Biochemist: The site on our target, an ADF-H domain-containing protein from Mesangiospermae, mixes greasy valine, methionine and leucine side chains with positively charged arginine and lysine. How does a binder cover the first kind while accommodating the second?

The target is: MANAASGMAVNDDCKLKFLELKAKRTYRFIIFKIDEKQKQVVVEKLGEPNLTYDDFSASLPTNECRYAIYDFDFVTEENCQKSKIIFIAWSPDTSRVRSKMLYASSKDRFKRELDGIQVELQATDPTEMGLDVIRGRAN

The starting minibinder, of 89 residues, is: SPPGSKEERKEVWKEFNRRLFRIFKKAKRKGKLGKEEFLEFKELLREADEFYQKHKGVDLGEPFESFLDAVEFFLEFFPEDFKENEANQ

This is the structural model for those sequences.
Amino acid sequence: MANAASGMAVNDDCKLKFLELKAKRTYRFIIFKIDEKQKQVVVEKLGEPNLTYDDFSASLPTNECRYAIYDFDFVTEENCQKSKIIFIAWSPDTSRVRSKMLYASSKDRFKRELDGIQVELQATDPTEMGLDVIRGRAN
Amino acid sequence: SPPGSKEERKEVWKEFNRRLFRIFKKAKRKGKLGKEEFLEFKELLREADEFYQKHKGVDLGEPFESFLDAVEFFLEFFPEDFKENEANQ
Repeated sequence: MANAASGMAVNDDCKLKFLELKAKRTYRFIIFKIDEKQKQVVVEKLGEPNLTYDDFSASLPTNECRYAIYDFDFVTEENCQKSKIIFIAWSPDTSRVRSKMLYASSKDRFKRELDGIQVELQATDPTEMGLDVIRGRAN
Repeated sequence: SPPGSKEERKEVWKEFNRRLFRIFKKAKRKGKLGKEEFLEFKELLREADEFYQKHKGVDLGEPFESFLDAVEFFLEFFPEDFKENEANQ
């Protein structure tokens, strides 16, 4: 189907950085953007492991779409250290509709490159991806 | 503010944009541009054109330009489905 084939290509570095995060916990987060000139999804920013959720949230533009991976570390009620790999589709209401359409149509192809995503969130503002939401979804 | 202010015109174009995205999501969820979504799209374009004609010659700004870009993307995303629906009118 032409619609299924029309998602953006994925730059190899996206998968490579994601695999580093999975294998070595190298990054707290990865932010990806669609580069329309190159017609592919690319890595935009890598968050060092010591960064916080607030650093991640501040790294997302208020009026542009992005994809992101966040490595959510937490301690269970039983004092067990756990982590979940969170995929965030960031699509703020103030972003251009064409961009929203482009990201919405490219998402499934992009996610197929990132094996091991455990939680997916769709967010239009920071409250839809807050730590409360992430923690509730990470059970 | 008075009818037809720049801010009011911007809000109208923002609502057209929201409506276009809703139609797009419905069609994407179905995997095609069905007859219902086609008719909603055509009605949206008719309303947008009427509003544009009523206000041509004034600075329409970013929400209008965003709408035009989004319409172009929409048409390019569903080209065969769009042709099929037009032929069946």

Structural biologist: It lays its first and third helices against a target helix and the neighbouring loops. Every structure and outcome here is computed, and none comes from a binding measurement. Each mutant is made from, and compared with, the best design so far, which we call the incumbent.

Biochemist: What does Phe24Tyr do in the binder's first helix?

Structural biologist: Phe24 rests against target Met101. With tyrosine, the modelled interface deteriorates. The ring still meets Met101 and adds a hydrogen bond to its backbone, while binder Phe73 picks up target Ala4. Perhaps that bond does not repay the cost of taking the hydroxyl out of water.

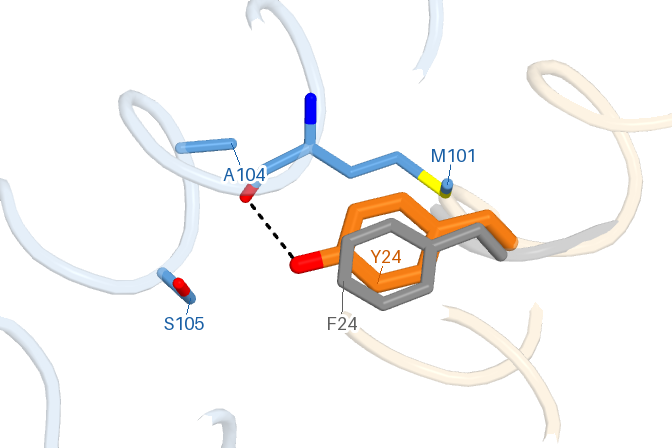
Phe24Tyr, with the old side chain gray, the new one orange, and target Met101, Ala104 and Ser105 blue. Here and below, any dashes link polar atoms that lie close in one sampled model; a bond that most other predictions lack is treated as absent in the text.

Biochemist: And Glu62Asp, in the third helix?

Structural biologist: Glu62 forms a salt bridge with target Arg96. The modelled interface is essentially unchanged, so the incumbent stays. The shorter aspartate only grazes Arg96, suggesting that this bridge matters little, possibly because binder Asp69 also pairs with that arginine.

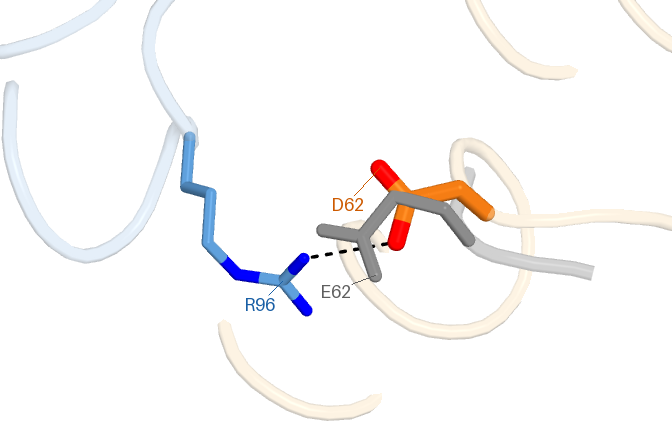
Glu62Asp beside target Arg96.

Biochemist: What about Phe77Arg?

Structural biologist: Phe77, further along the third helix, lies against target Ser105. Here the modelled interface deteriorates. Arginine hydrogen-bonds to Ser105 and to the backbone of target Ala4 and Ala5, and leans on both alanines. These bonds may not compensate for losing an aromatic face and bringing a charge into the interface.

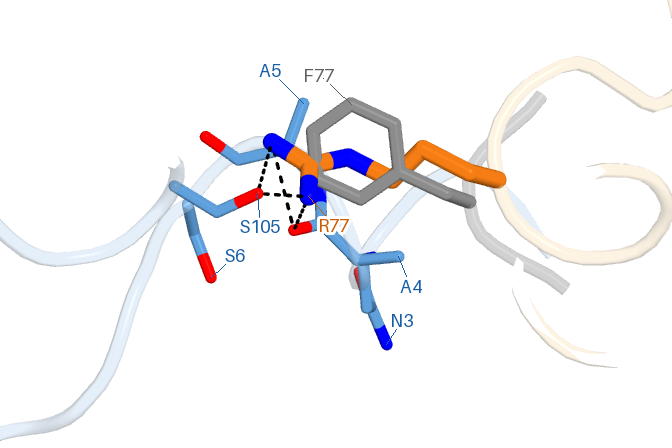
Phe77Arg with target Asn3, Ala4, Ala5, Ser6 and Ser105.

Biochemist: Back at position 24, how does Phe24Pro fare?

Structural biologist: This replaces the ring that touches target Met101, and the modelled interface deteriorates sharply. No reliable binding arrangement emerges. Proline lacks the amide hydrogen that a helix uses, so it probably disturbs the first helix as well as removing the contact.

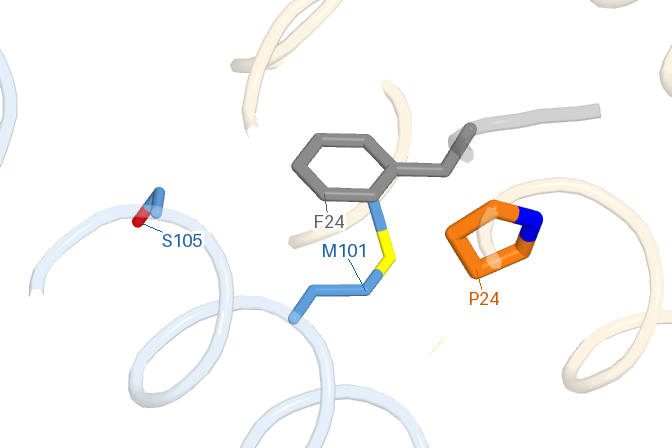
Phe24Pro near target Met101 and Ser105.

Biochemist: What happens with Phe73Ile?

Structural biologist: From the third helix, Phe73 spans target Arg98, Met101 and Leu102. There is a large deterioration in the modelled interface, and the binder's placement becomes uncertain. Isoleucine is hydrophobic too, but it is shorter and branches next to the backbone, so it probably cannot cover the same surface.

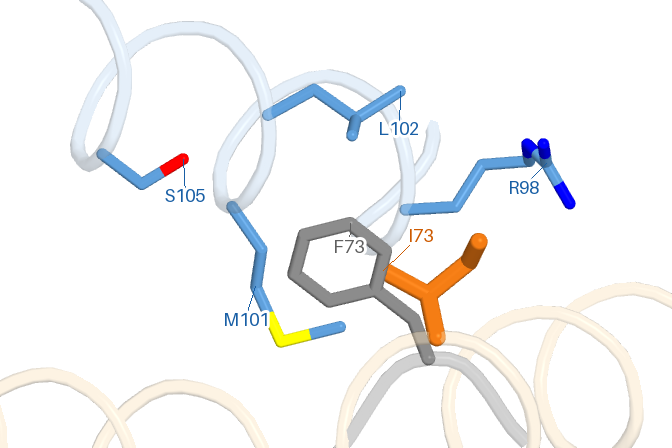
Phe73Ile with target Arg98, Met101, Leu102 and Ser105.

Biochemist: And Asn17Trp?

Structural biologist: Asn17, in the first helix, contacts target Val97. The modelled interface deteriorates severely. With no trustworthy pose, the new contacts are unknown, though the bulky indole may simply have too little room.

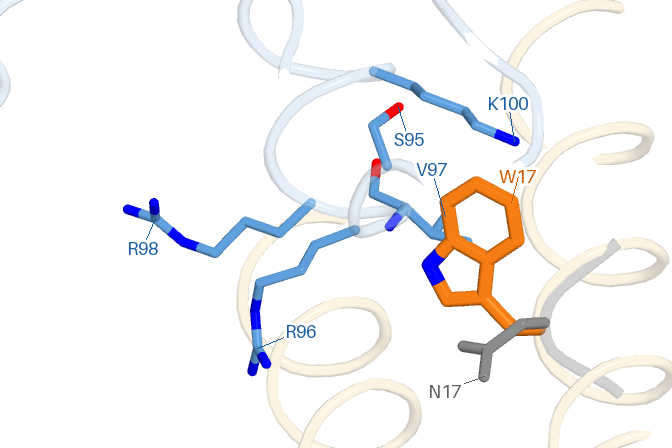
Asn17Trp laid onto the earlier design's pose, with target Ser95, Arg96, Val97, Arg98 and Lys100.

Biochemist: One helical turn along, what does Phe21Val do?

Structural biologist: Phe21 covers target Val97, Lys100 and Met101. The modelled interface deteriorates greatly, and this mutant cannot be placed with confidence either. Valine is probably too small to bridge those residues, and it is less suited to a helix.

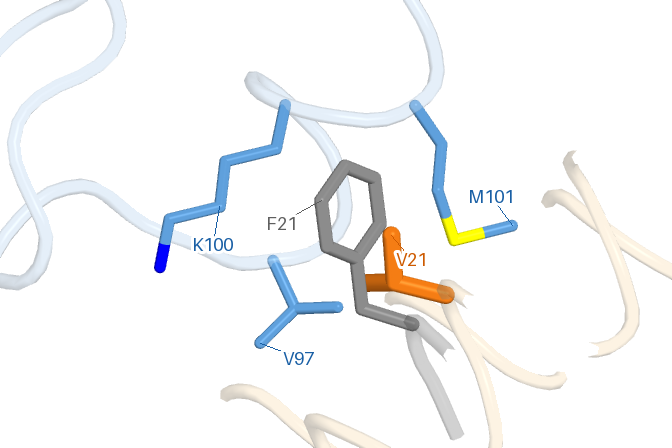
Phe21Val facing target Val97, Lys100 and Met101.

Biochemist: How about Phe21Tyr?

Structural biologist: Starting from the same ring on target Val97, Lys100 and Met101, the modelled interface holds about level, and the incumbent is retained. Tyrosine preserves those contacts. Taken with the valine result, this suggests that the position needs a broad ring and has space for a hydroxyl.

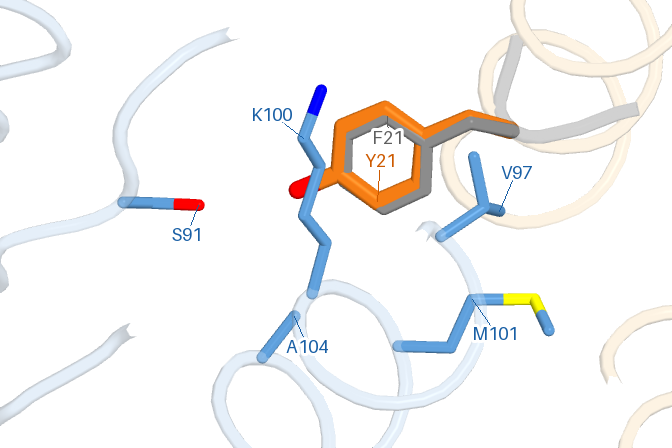
Phe21Tyr among target Ser91, Val97, Lys100, Met101 and Ala104.

Biochemist: What comes of Lys25Met?

Structural biologist: Lys25, in the first helix, has no consistent contact with the target. The modelled interface improves, and this mutant becomes the incumbent. Methionine settles against target Ala104. A flexible, uncharged chain suits alanine's methyl group and plausibly extends the hydrophobic patch.

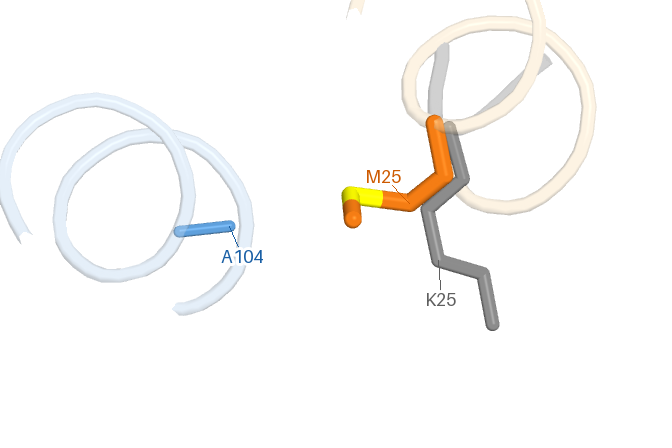
Lys25Met beside target Ala104.

Biochemist: With Met25 in place, what does Lys28Ser do?

Structural biologist: Lys28, on the same helix, lies across target Ala104 and Ser105. The substitution improves the modelled interface and is carried forward. Serine only brushes Ser105, but binder Phe24 now reaches that residue, and Phe78, in a binder loop, meets target Ala4. Removing a long, charged chain may let these rings seat more closely.

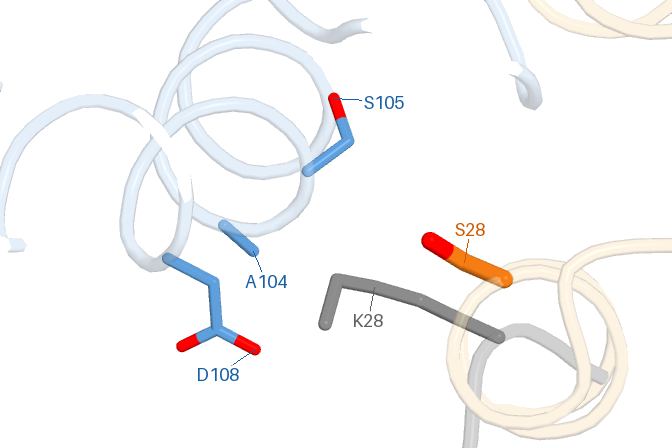
Lys28Ser with target Ala104, Ser105 and Asp108.

Biochemist: And Phe73Tyr?

Structural biologist: In this incumbent, Phe73 still sits on target Arg98, Met101 and Leu102. Adding the hydroxyl makes the modelled interface deteriorate. Tyrosine keeps those partners, although binder Phe77 loses a contact it had with target Asn3. The local contacts do not explain the result; the hydroxyl may be awkward to accommodate.

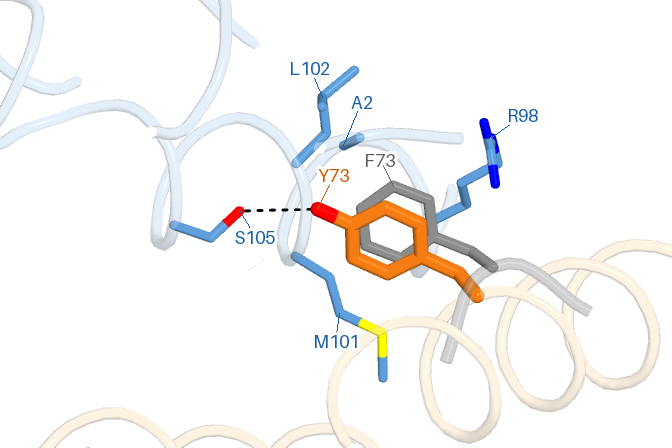
Phe73Tyr among target Ala2, Arg98, Met101, Leu102 and Ser105.

Biochemist: What is the effect of Ala70Gly?

Structural biologist: Ala70, in the third helix, touches target Val97. The modelled interface improves, giving a new incumbent. Glycine makes only glancing contact with target Val97, Arg98 and Met101, and binder Phe74 leaves Met101. However, target Arg96 gains a backbone hydrogen bond with binder Glu65 and a contact with binder Ser66. Glycine usually costs helix stability, but losing the methyl may let this helix shift toward Arg96.

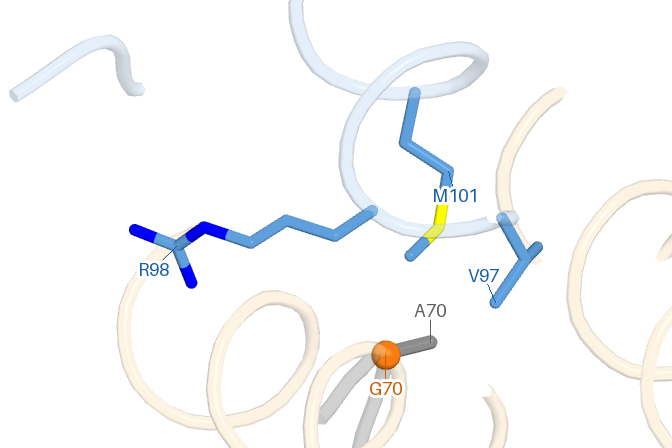
Ala70Gly opposite target Val97, Arg98 and Met101.

Biochemist: On that background, how does Phe73Val fare?

Structural biologist: Phe73 now contacts target Met1 as well as Arg98, Met101 and Leu102. The modelled interface deteriorates badly. Valine keeps only Arg98 and Met101. Elsewhere, binder Glu72 forms a salt bridge with Arg98, binder Phe74 returns to Met101, and binder Phe77 trades target Ala2 and Asn3 for Leu102. The bond between binder Glu65 and target Arg96 is lost. Apparently this reshuffling cannot make up for the missing ring.

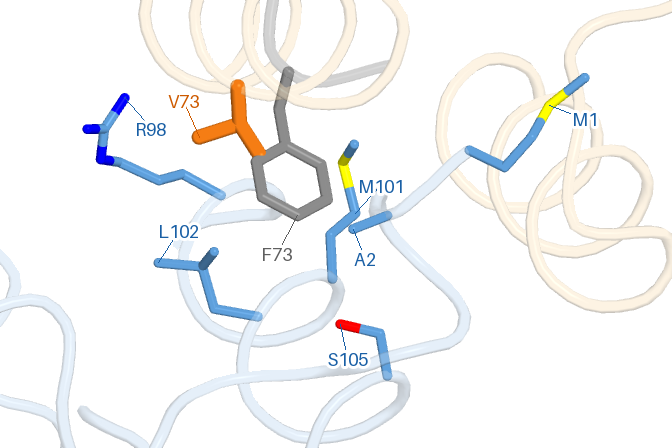
Phe73Val with target Met1, Arg98, Met101 and Leu102.

Biochemist: What about Phe73Lys?

Structural biologist: When lysine replaces the ring on target Met1, Arg98, Met101 and Leu102, the modelled interface deteriorates. Its chain keeps all but Met1, yet brings a positive charge close to Arg98. Binder Leu20 gains target Val97, and binder Phe74 and Phe77 gain Met101. Meanwhile, Phe77 loses target Ala2 and Asn3, and binder Phe24 loses target Ser105. Repulsion may contribute, alongside the loss of aromatic surface.

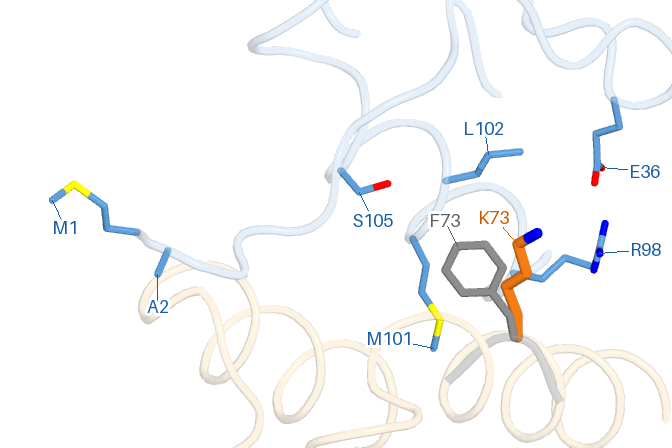
Phe73Lys with target Met1, Glu36, Arg98, Met101 and Leu102.

Biochemist: And the opposite charge, Phe73Glu?

Structural biologist: The ring being replaced has the same partners, and again the modelled interface deteriorates. Glutamate lies along target Arg98, Met101 and Leu102 and forms a salt bridge with Arg98, but misses Met1. Binder Phe74 gains Met101, while binder Phe24 and Phe77 lose target Ser105 and Ala4, respectively. Since neither charge matches phenylalanine, nonpolar coverage seems to matter more here than charge pairing.

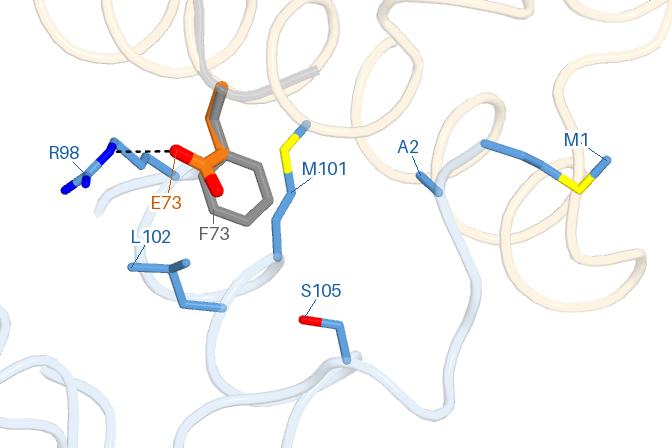
Phe73Glu with target Met1, Arg98, Met101 and Leu102.

Biochemist: What does Phe77Tyr do?

Structural biologist: In the incumbent, Phe77 nestles against target Ala2, Asn3, Ala4 and Ser105. The modelled interface shows no clear change, so phenylalanine stays. Tyrosine retains these contacts and hydrogen-bonds to the backbone of Asn3. As the arginine mutant also suggests, the ring appears to count for more than added hydrogen bonds.

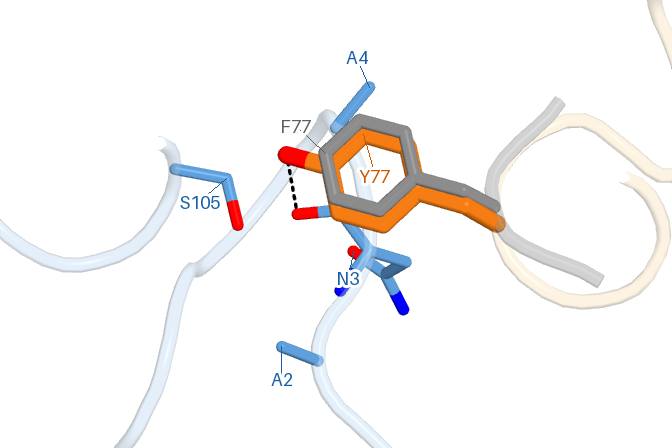
Phe77Tyr beside target Ala2, Asn3, Ala4 and Ser105.

Biochemist: Which design comes out best overall?

Structural biologist: The one carrying Lys25Met/Lys28Ser/Ala70Gly. Its modelled interface improves greatly on the start and is predicted with confidence, although whether it really binds is unknown.

Its sequence is: SPPGSKEERKEVWKEFNRRLFRIFMKASRKGKLGKEEFLEFKELLREADEFYQKHKGVDLGEPFESFLDGVEFFLEFFPEDFKENEANQ

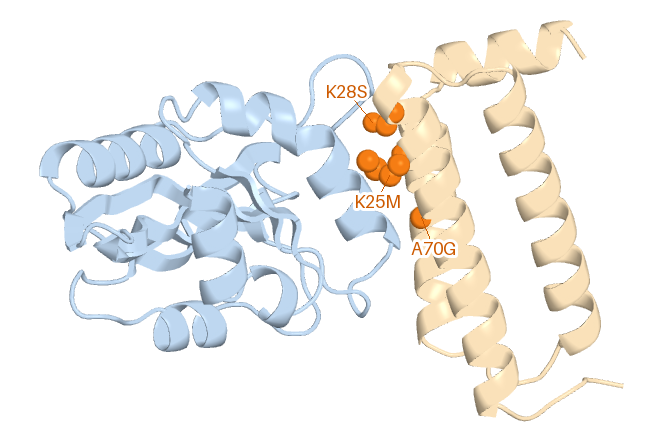
The whole final complex, with the target pale blue, the binder pale orange, and the side chains that differ from the start as orange spheres.

Biochemist: So what does this target want from a binder?

Structural biologist: The predictions favor an aromatic core. Binder Phe21, Phe24 and Phe73, together with Leu20, surround target Met101, while binder Phe77 covers target Ser105 and the target's N-terminal loop. Positions 21 and 77 accept phenylalanine or tyrosine, whereas 24 and 73 prefer phenylalanine to everything tried.

Around that core, they favor methionine at 25 against target Ala104, and small residues at 28 and 70, where serine and glycine seem to let neighbours engage. Binder Glu62 and Asp69 offer negative charge to target Arg96, though aspartate serves about as well at 62.

They disfavor short, branched side chains at 21 and 73, proline at 24, tryptophan at 17, and charged replacements for the rings at 73 and 77, even when these add a salt bridge or hydrogen bonds.